The nanobody covered a mostly helical surface of its target, a DUF6429 domain-containing protein from unclassified Elusimicrobiota. Acidic side chains lay beside a hydrophobic patch there, with polar loops nearby.

Target sequence: MTENDISEDLFEQELSLLLLYLASWTEGKGLAPRAWRNHRFEILRALTAKGYLFDSKGAKSVHLTAEGVAAAKELEKKYRRAADPARL

Starting nanobody: QVQLVEYGGGSVQAGGYLRLSCVASGSILNLYFAGWYRQAPGKERELVASIFRRGSTNYADSVKGRFTISRDNAKNTVYLQMNSLKPEDTAVYYCAAVWNRNRPALYWGQGTQVTVSS

Predicted structure:
Amino acid sequence: MTENDISEDLFEQELSLLLLYLASWTEGKGLAPRAWRNHRFEILRALTAKGYLFDSKGAKSVHLTAEGVAAAKELEKKYRRAADPARL
Amino acid sequence: QVQLVEYGGGSVQAGGYLRLSCVASGSILNLYFAGWYRQAPGKERELVASIFRRGSTNYADSVKGRFTISRDNAKNTVYLQMNSLKPEDTAVYYCAAVWNRNRPALYWGQGTQVTVSS
């Protein structure tokens, strides 16, 4: 059934991964992208458990793993096509 | 298609305040996420403030204590109150929103310029 595609928790996790990616930066030298911890702890923990983030103890930022970046790029395709006026 | 339009930008001296509005063409009752992003020339877009449907808010460290995001469902509007403005806040401000309807999609406004002079 379609209900399993959109649970509120899974939707917030999915969207938060995309938002972390869109606001991420790299410090160069092939380093993993980093993003600020501007999301609920439970969401960051879930994304970390899925292998999408690497979270350093005490840091104000998290790193996106290669799997996290790949997943976020697929989400970007999914979310972008309907909403961006610059993309028809 | 949902449209988002930003209002309330302008020029202000450091220490001043502005209130940005993001008016949606449809109801924001089913709004899952709203956020304000900003981009200064030559810089990456940065998240300034966001609010989820369940009420959780997030702020960039650089604006905590000075900016407040809020929503008014009756006016289909999301606000950013910006107090104690600094020249570093100068940027184009964009609102972004996600509705959880048949297909979630991220919508962006066209942006409004905020200029803070010292």

Numbering runs sequentially along each chain, without an antibody scheme. The target's acidic residues included Glu8, Asp9 and Glu12, its patch comprised Phe11, Leu15, Leu19 and Tyr79, and one loop carried Asn38, His39 and Arg40. All structures and binding effects here are computed predictions, and experiments might show something different.

Each trial modified the best design so far, called the reference, and was compared with it. Replaced residues always belong to the nanobody, and the partners they touch belong to the target.

The first trial changed Thr57 to Ile and Tyr59 to Phe in CDR2. Thr57 had no lasting contact, and Tyr59 only grazed Asn38. Predicted binding improved, and this design became the reference. The new side chains were no more engaged than the old, but the nanobody's Ser56 gained a hydrogen bond to Glu12. Any benefit was probably indirect, perhaps through the positioning of the loop.

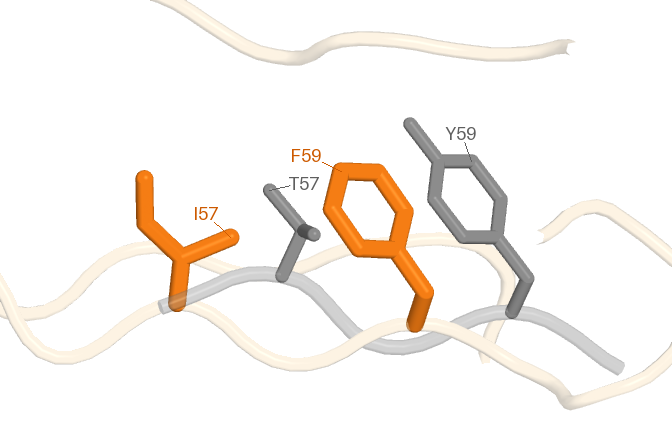
Tyr59 to Phe and Thr57 to Ile, with old side chains gray and new ones orange; target residues, blue in other close-ups, are too distant to be drawn. Only one of the repeated predictions is pictured each time, with dashes for its possible hydrogen bonds; the description keeps to bonds found in a majority of the models.

Next came Ser56 to Trp in CDR2 and Arg103 to Tyr in CDR3. Ser56 had hydrogen-bonded to Glu12 and Arg40, while Arg103 had no stable partner. The pair was predicted to be beneficial and was carried forward. Trp56 lay against Arg40, Tyr103 brushed Arg81, and the nanobody's Arg54 gained salt bridges to Glu8 and Glu12. Broader packing may have helped, as may removing a positive charge that had started out near Arg81.

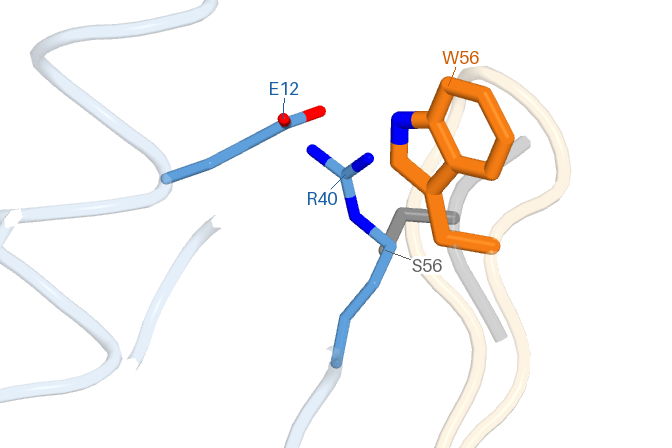
Ser56 to Trp, with the target's Glu12 and Arg40.

Pro104 to Ser was combined with Tyr107 to Ala, both in CDR3. The proline had rested on Lys78 and Tyr79, and Tyr107 had skimmed Ala82. These replacements made modelled binding much weaker. Ser104 only grazed Ala82, Ala107 had no partner, and the nanobody's Leu106 lost its backbone hydrogen bond to Tyr79. Although Tyr103 found new contacts, the loop may have needed proline's rigid ring to sit properly.

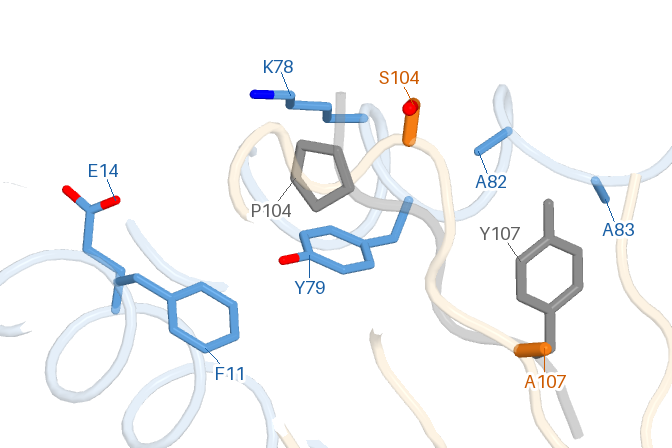
Pro104 to Ser and Tyr107 to Ala, with the target's Phe11, Glu14, Lys78, Tyr79, Ala82 and Ala83.

Another trial changed Phe52 to Ile in CDR2 and Tyr103 to Asp. Phe52 had pressed against Glu12 and Leu15, whereas Tyr103 had only brushed Arg81. With both in place, the nanobody was predicted to fall far short of the reference. Asp103 formed a salt bridge with Arg81, but the pose shifted, leaving Ile52 in faint contact with Asn38 and His39. The new charge pair apparently could not offset the disturbed packing.

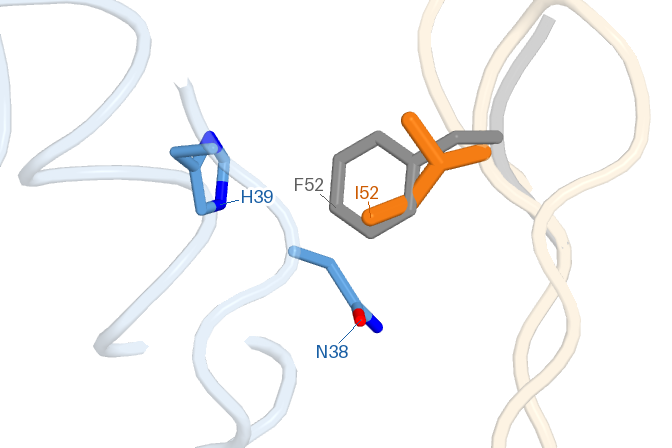
Phe52 to Ile, with the old nanobody laid onto the new pose beside the target's Asn38 and His39.

Val98 to His and Tyr107 to Phe followed in CDR3. Val98 had nestled against Phe11 and Leu15, while Tyr107 lay lightly on Ala82. This form performed far worse than the reference in the predictions. No reliable pose emerged, so new contacts could not be read. A larger, polar histidine plausibly fitted poorly against the hydrophobic patch.

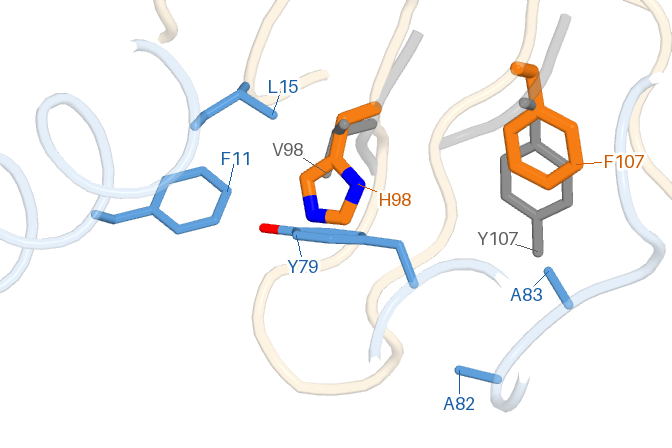
Val98 to His and Tyr107 to Phe, with the target's Phe11, Leu15, Tyr79, Ala82 and Ala83.

Arg53 to Leu in CDR2 was paired with Pro104 to Ser. Arg53 had formed a salt bridge with Glu8, and Pro104 had rested on Lys78 and Tyr79. Predicted binding was severely impaired. Leu53 found no partner, and Ser104 retained only Tyr79. Losing the charge pair was a likely cost, though Ser104 had already appeared in a poor design.

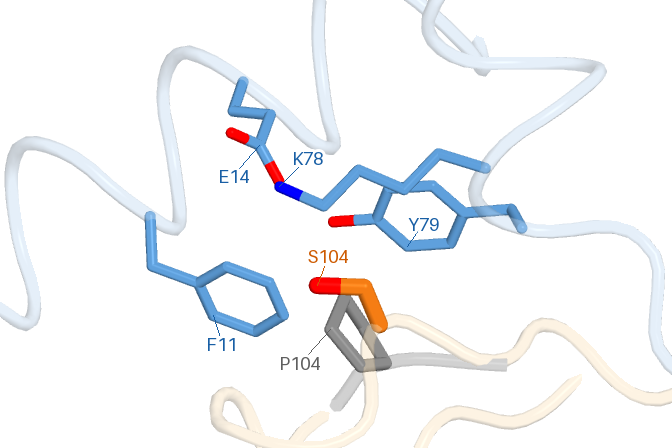
Pro104 to Ser, with the target's Phe11, Glu14, Lys78 and Tyr79.

The next replacements were Asn58 to Leu in CDR2 and Tyr107 to His. Asn58 had lain against Asn38 and His39 and hydrogen-bonded to the backbone of Arg40; Tyr107 had grazed Ala82. For modelled binding, the combination was strongly detrimental. Leu58 kept the packing but could not supply the hydrogen bond, suggesting that this loop preferred a polar partner. His107 just reached Ala83.

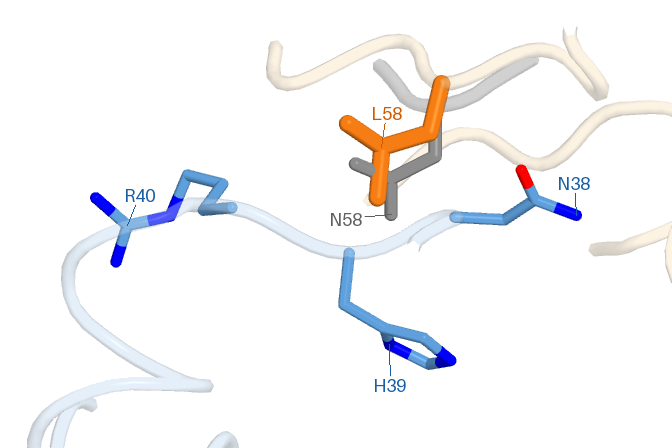
Asn58 to Leu, with the target's Asn38, His39 and Arg40.

Phe33 to Leu in CDR1 was tried with Pro104 to Leu. Phe33 had covered Leu15 and Leu19, and Pro104 had met Lys78 and Tyr79. The changes made predicted binding far weaker, and the complex could not be placed with confidence. Both positions stayed hydrophobic, so shape or backbone rigidity probably mattered too.

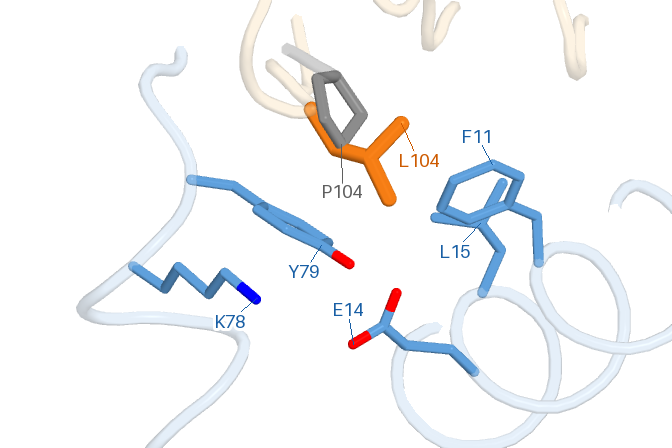
Pro104 to Leu, with the target's Phe11, Glu14, Leu15, Lys78 and Tyr79.

Phe33 to Trp and Val98 to Leu enlarged neighbors on the patch, which had shared Leu15 and touched Leu19 and Phe11, respectively. With these in place, the nanobody appeared to trail the reference badly in the model. Its pose was uncertain. The patch may have had no room for the combined bulk.

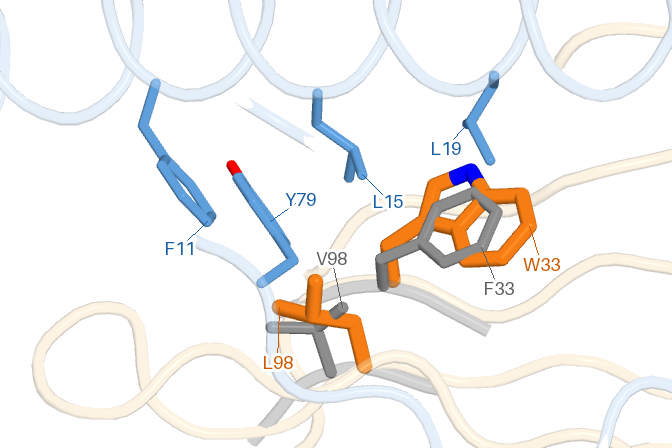
Val98 to Leu and Phe33 to Trp, with the target's Phe11, Leu15, Leu19 and Tyr79.

Phe59 to Asp and Tyr107 to Asn replaced aromatics that had only skimmed Asn38 and Ala82, respectively. This form was predicted to perform worse than the reference. Asp59 still grazed Asn38, Asn107 had no lasting contact, and the nanobody's Phe52 left Leu15 while its framework gained contacts. These small shifts did not clearly explain the loss.

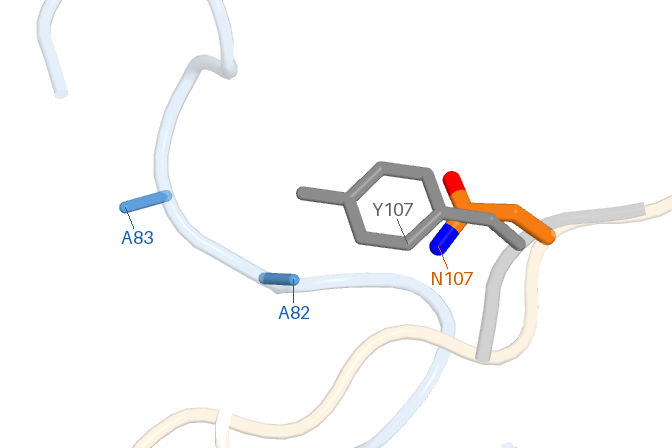
Tyr107 to Asn, with the target's Ala82 and Ala83.

Phe52 to His came with Tyr107 to Leu. Phe52 had lain on Glu12 and Leu15, and Tyr107 had brushed Ala82. Computed binding was greatly impaired. His52 hydrogen-bonded to Glu12 and Leu107 grazed Ala83, but the pose moved, separating the nanobody's Asn58 from the Arg40 backbone and its Pro104 from Lys78. A polar ring seemed a poor substitute for phenylalanine.

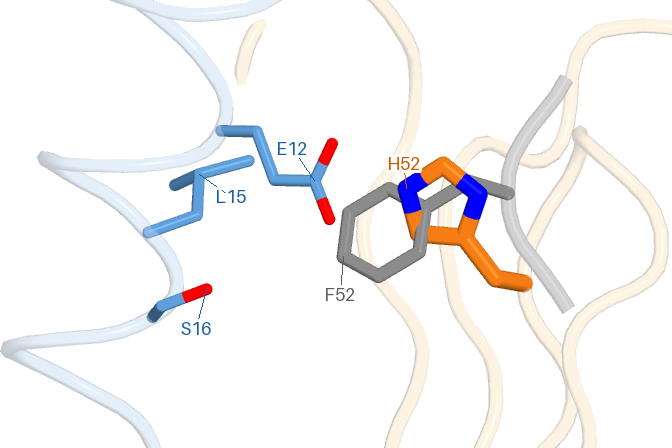
Phe52 to His, with the target's Glu12, Leu15 and Ser16.

Phe52 to Leu was then joined by Leu106 to Ile in CDR3. Phe52 had contacted Glu12 and Leu15, while Leu106 had leaned on Tyr79 and shared a backbone hydrogen bond with it. The predicted effect was highly detrimental. Leu52 met Leu19 instead, and Ile106 kept the packing but lost the hydrogen bond. Isoleucine branches close to the backbone, which may have upset the local geometry.

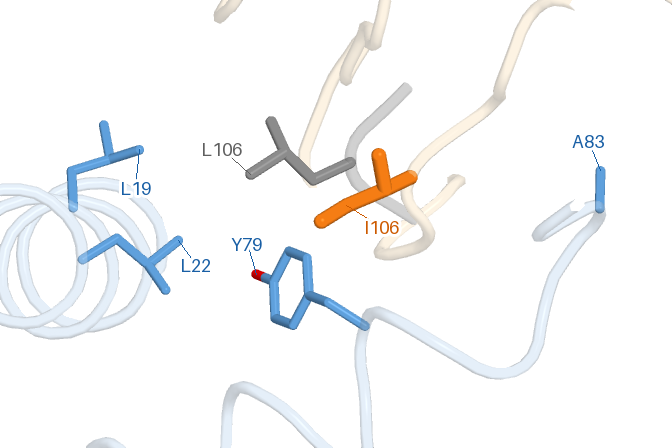
Leu106 to Ile, with the target's Leu19, Leu22, Tyr79 and Ala83.

Pro104 to Ile and Ala105 to Phe altered adjacent CDR3 residues. The proline had sat against Lys78 and Tyr79, and the alanine had just reached Tyr79. They made expected binding much weaker, with no dependable pose. Lost rigidity, added bulk or both could have been responsible.

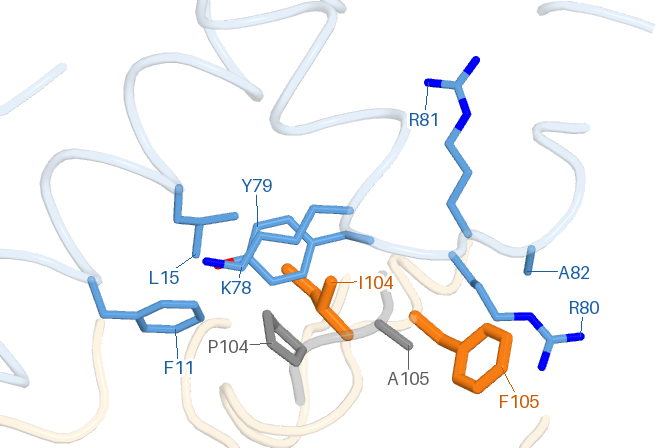
Pro104 to Ile and Ala105 to Phe, with the target's Phe11, Leu15 and Lys78 through Ala82.

Phe52 to Ser and Leu106 to Phe changed the residues facing Glu12 and Leu15 on one side and Tyr79 on the other. The nanobody was predicted to underperform the reference by a wide margin, and its placement was unresolved. Serine may have left a gap, while phenylalanine may have crowded the Tyr79 region.

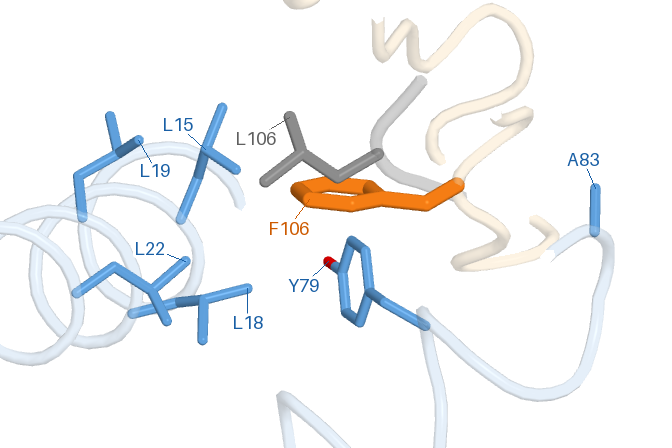
Leu106 to Phe, with the target's Leu15, Leu18, Leu19, Leu22, Tyr79 and Ala83.

Pro104 to Leu and Leu106 to Ile were tested together. Both original residues had lain against Tyr79, and Pro104 had also touched Lys78. This form fared far worse than the reference in the model and yielded no trustworthy pose. Again, retaining hydrophobicity seemed insufficient for this part of CDR3.

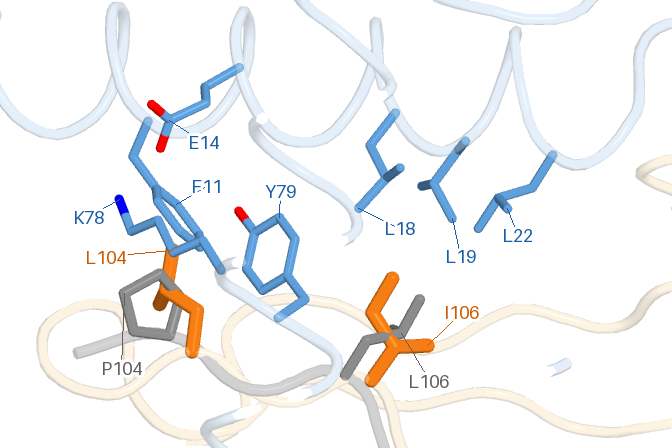
Leu106 to Ile and Pro104 to Leu, with the target's Phe11, Glu14, Leu18, Leu19, Leu22, Lys78 and Tyr79.

In CDR1, Tyr32 to Arg accompanied Phe33 to Ala. Tyr32 had rested on Glu8 and Phe11, and Phe33 on Leu15 and Leu19. Predicted binding was sharply impaired, and no convincing arrangement was found. Arginine could in principle pair with Glu8, but removing both rings probably stripped too much cover from the patch.

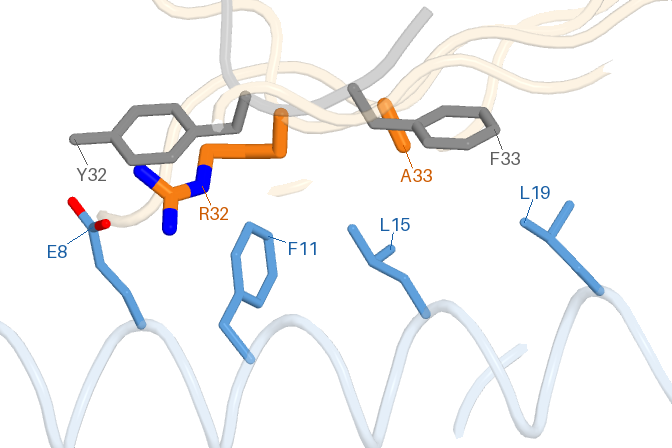
Tyr32 to Arg and Phe33 to Ala, with the target's Glu8, Phe11, Leu15 and Leu19.

Asn58 to Pro was combined with Tyr107 to His. Asn58 had engaged Asn38, His39 and the Arg40 backbone, while Tyr107 had grazed Ala82. The pair was computed to be very detrimental. Pro58 kept only Asn38, and His107 settled against Ala83. Like leucine, proline could not donate the hydrogen bond, although His107 was present both times and might share the blame.

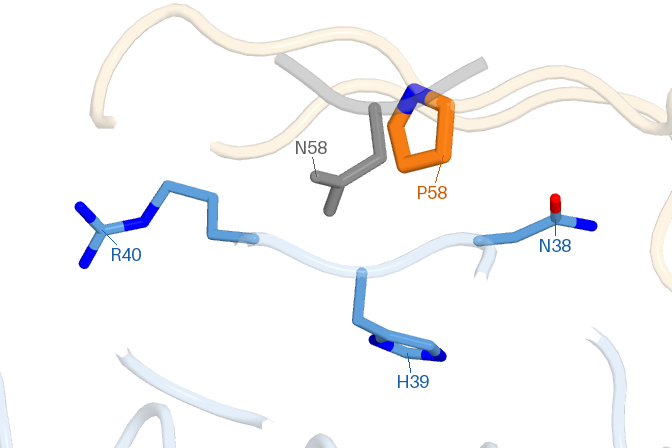
Asn58 to Pro, with the target's Asn38, His39 and Arg40.

Trp56 to His was paired with Ala105 to Val. Trp56 had lain against Arg40, and Ala105 had skimmed Tyr79. These replacements made predicted binding stronger, and the design became the reference. His56 stayed against Arg40 while hydrogen-bonding to both it and Glu12, seemingly uniting serine's polar contacts with tryptophan's packing. Val105 only brushed Tyr79 and Arg81. The gain came even though the nanobody's Phe52 left Leu15 and its Arg54 lost the salt bridge to Glu8.

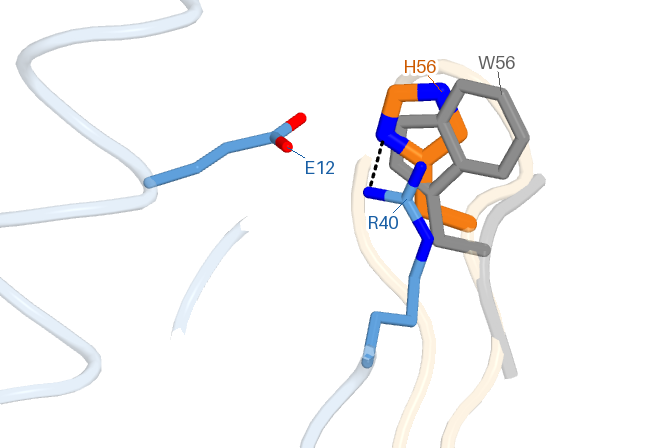
Trp56 to His, with the target's Glu12 and Arg40.

Asn102 to Tyr was tried with Val105 to Ala, both in CDR3. Asn102 had no stable partner, and Val105 had lightly touched Tyr79 and Arg81. In the model, the nanobody appeared to match the reference, which was retained. Tyr102 grazed Asn4, and Ala105 grazed Tyr79. Unless the changes offset each other, valine added little, pointing to His56 as the likelier source of the preceding gain.

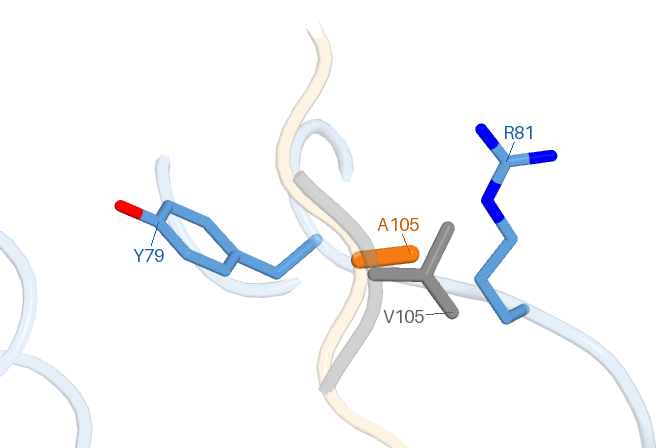
Val105 to Ala, with the target's Tyr79 and Arg81.

The best design overall carried His56, Ile57, Phe59, Tyr103 and Val105. Its interface was modelled with confidence, and it was predicted to bind far better than the starting nanobody.

Final sequence: QVQLVEYGGGSVQAGGYLRLSCVASGSILNLYFAGWYRQAPGKERELVASIFRRGHINFADSVKGRFTISRDNAKNTVYLQMNSLKPEDTAVYYCAAVWNRNYPVLYWGQGTQVTVSS

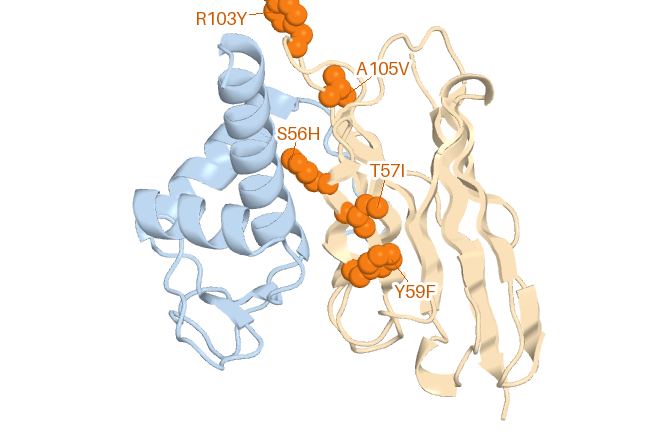
The whole final complex, with the target pale blue, the nanobody pale orange and side chains that differ from the start as orange spheres.

Because replacements came in pairs, the preferences at single positions remained inferences. Over the target's Phe11, Leu15, Leu19 and Tyr79, the predictions favored a closely fitted hydrophobic surface from the nanobody: aromatic Tyr32, Phe33 and Phe52, compact Val98, rigid Pro104 and Leu106. The target's acidic stretch from Asp5 to Glu12 suited positive side chains, supplied by the nanobody's Arg53, Arg54 and Arg101. Around the target's Arg40, the predictions favored hydrogen bonding, from a polar ring at nanobody position 56 that also reached Glu12 and from Asn58 to the backbone.

They argued against resizing or reshaping the residues on the patch, even conservatively, and against giving up the charge at 53 or the hydrogen bond at 58. Every design that replaced Tyr107 also fared worse, despite its slight contact. The predicted gains came from changes around the rim that left the hydrophobic core residues in place.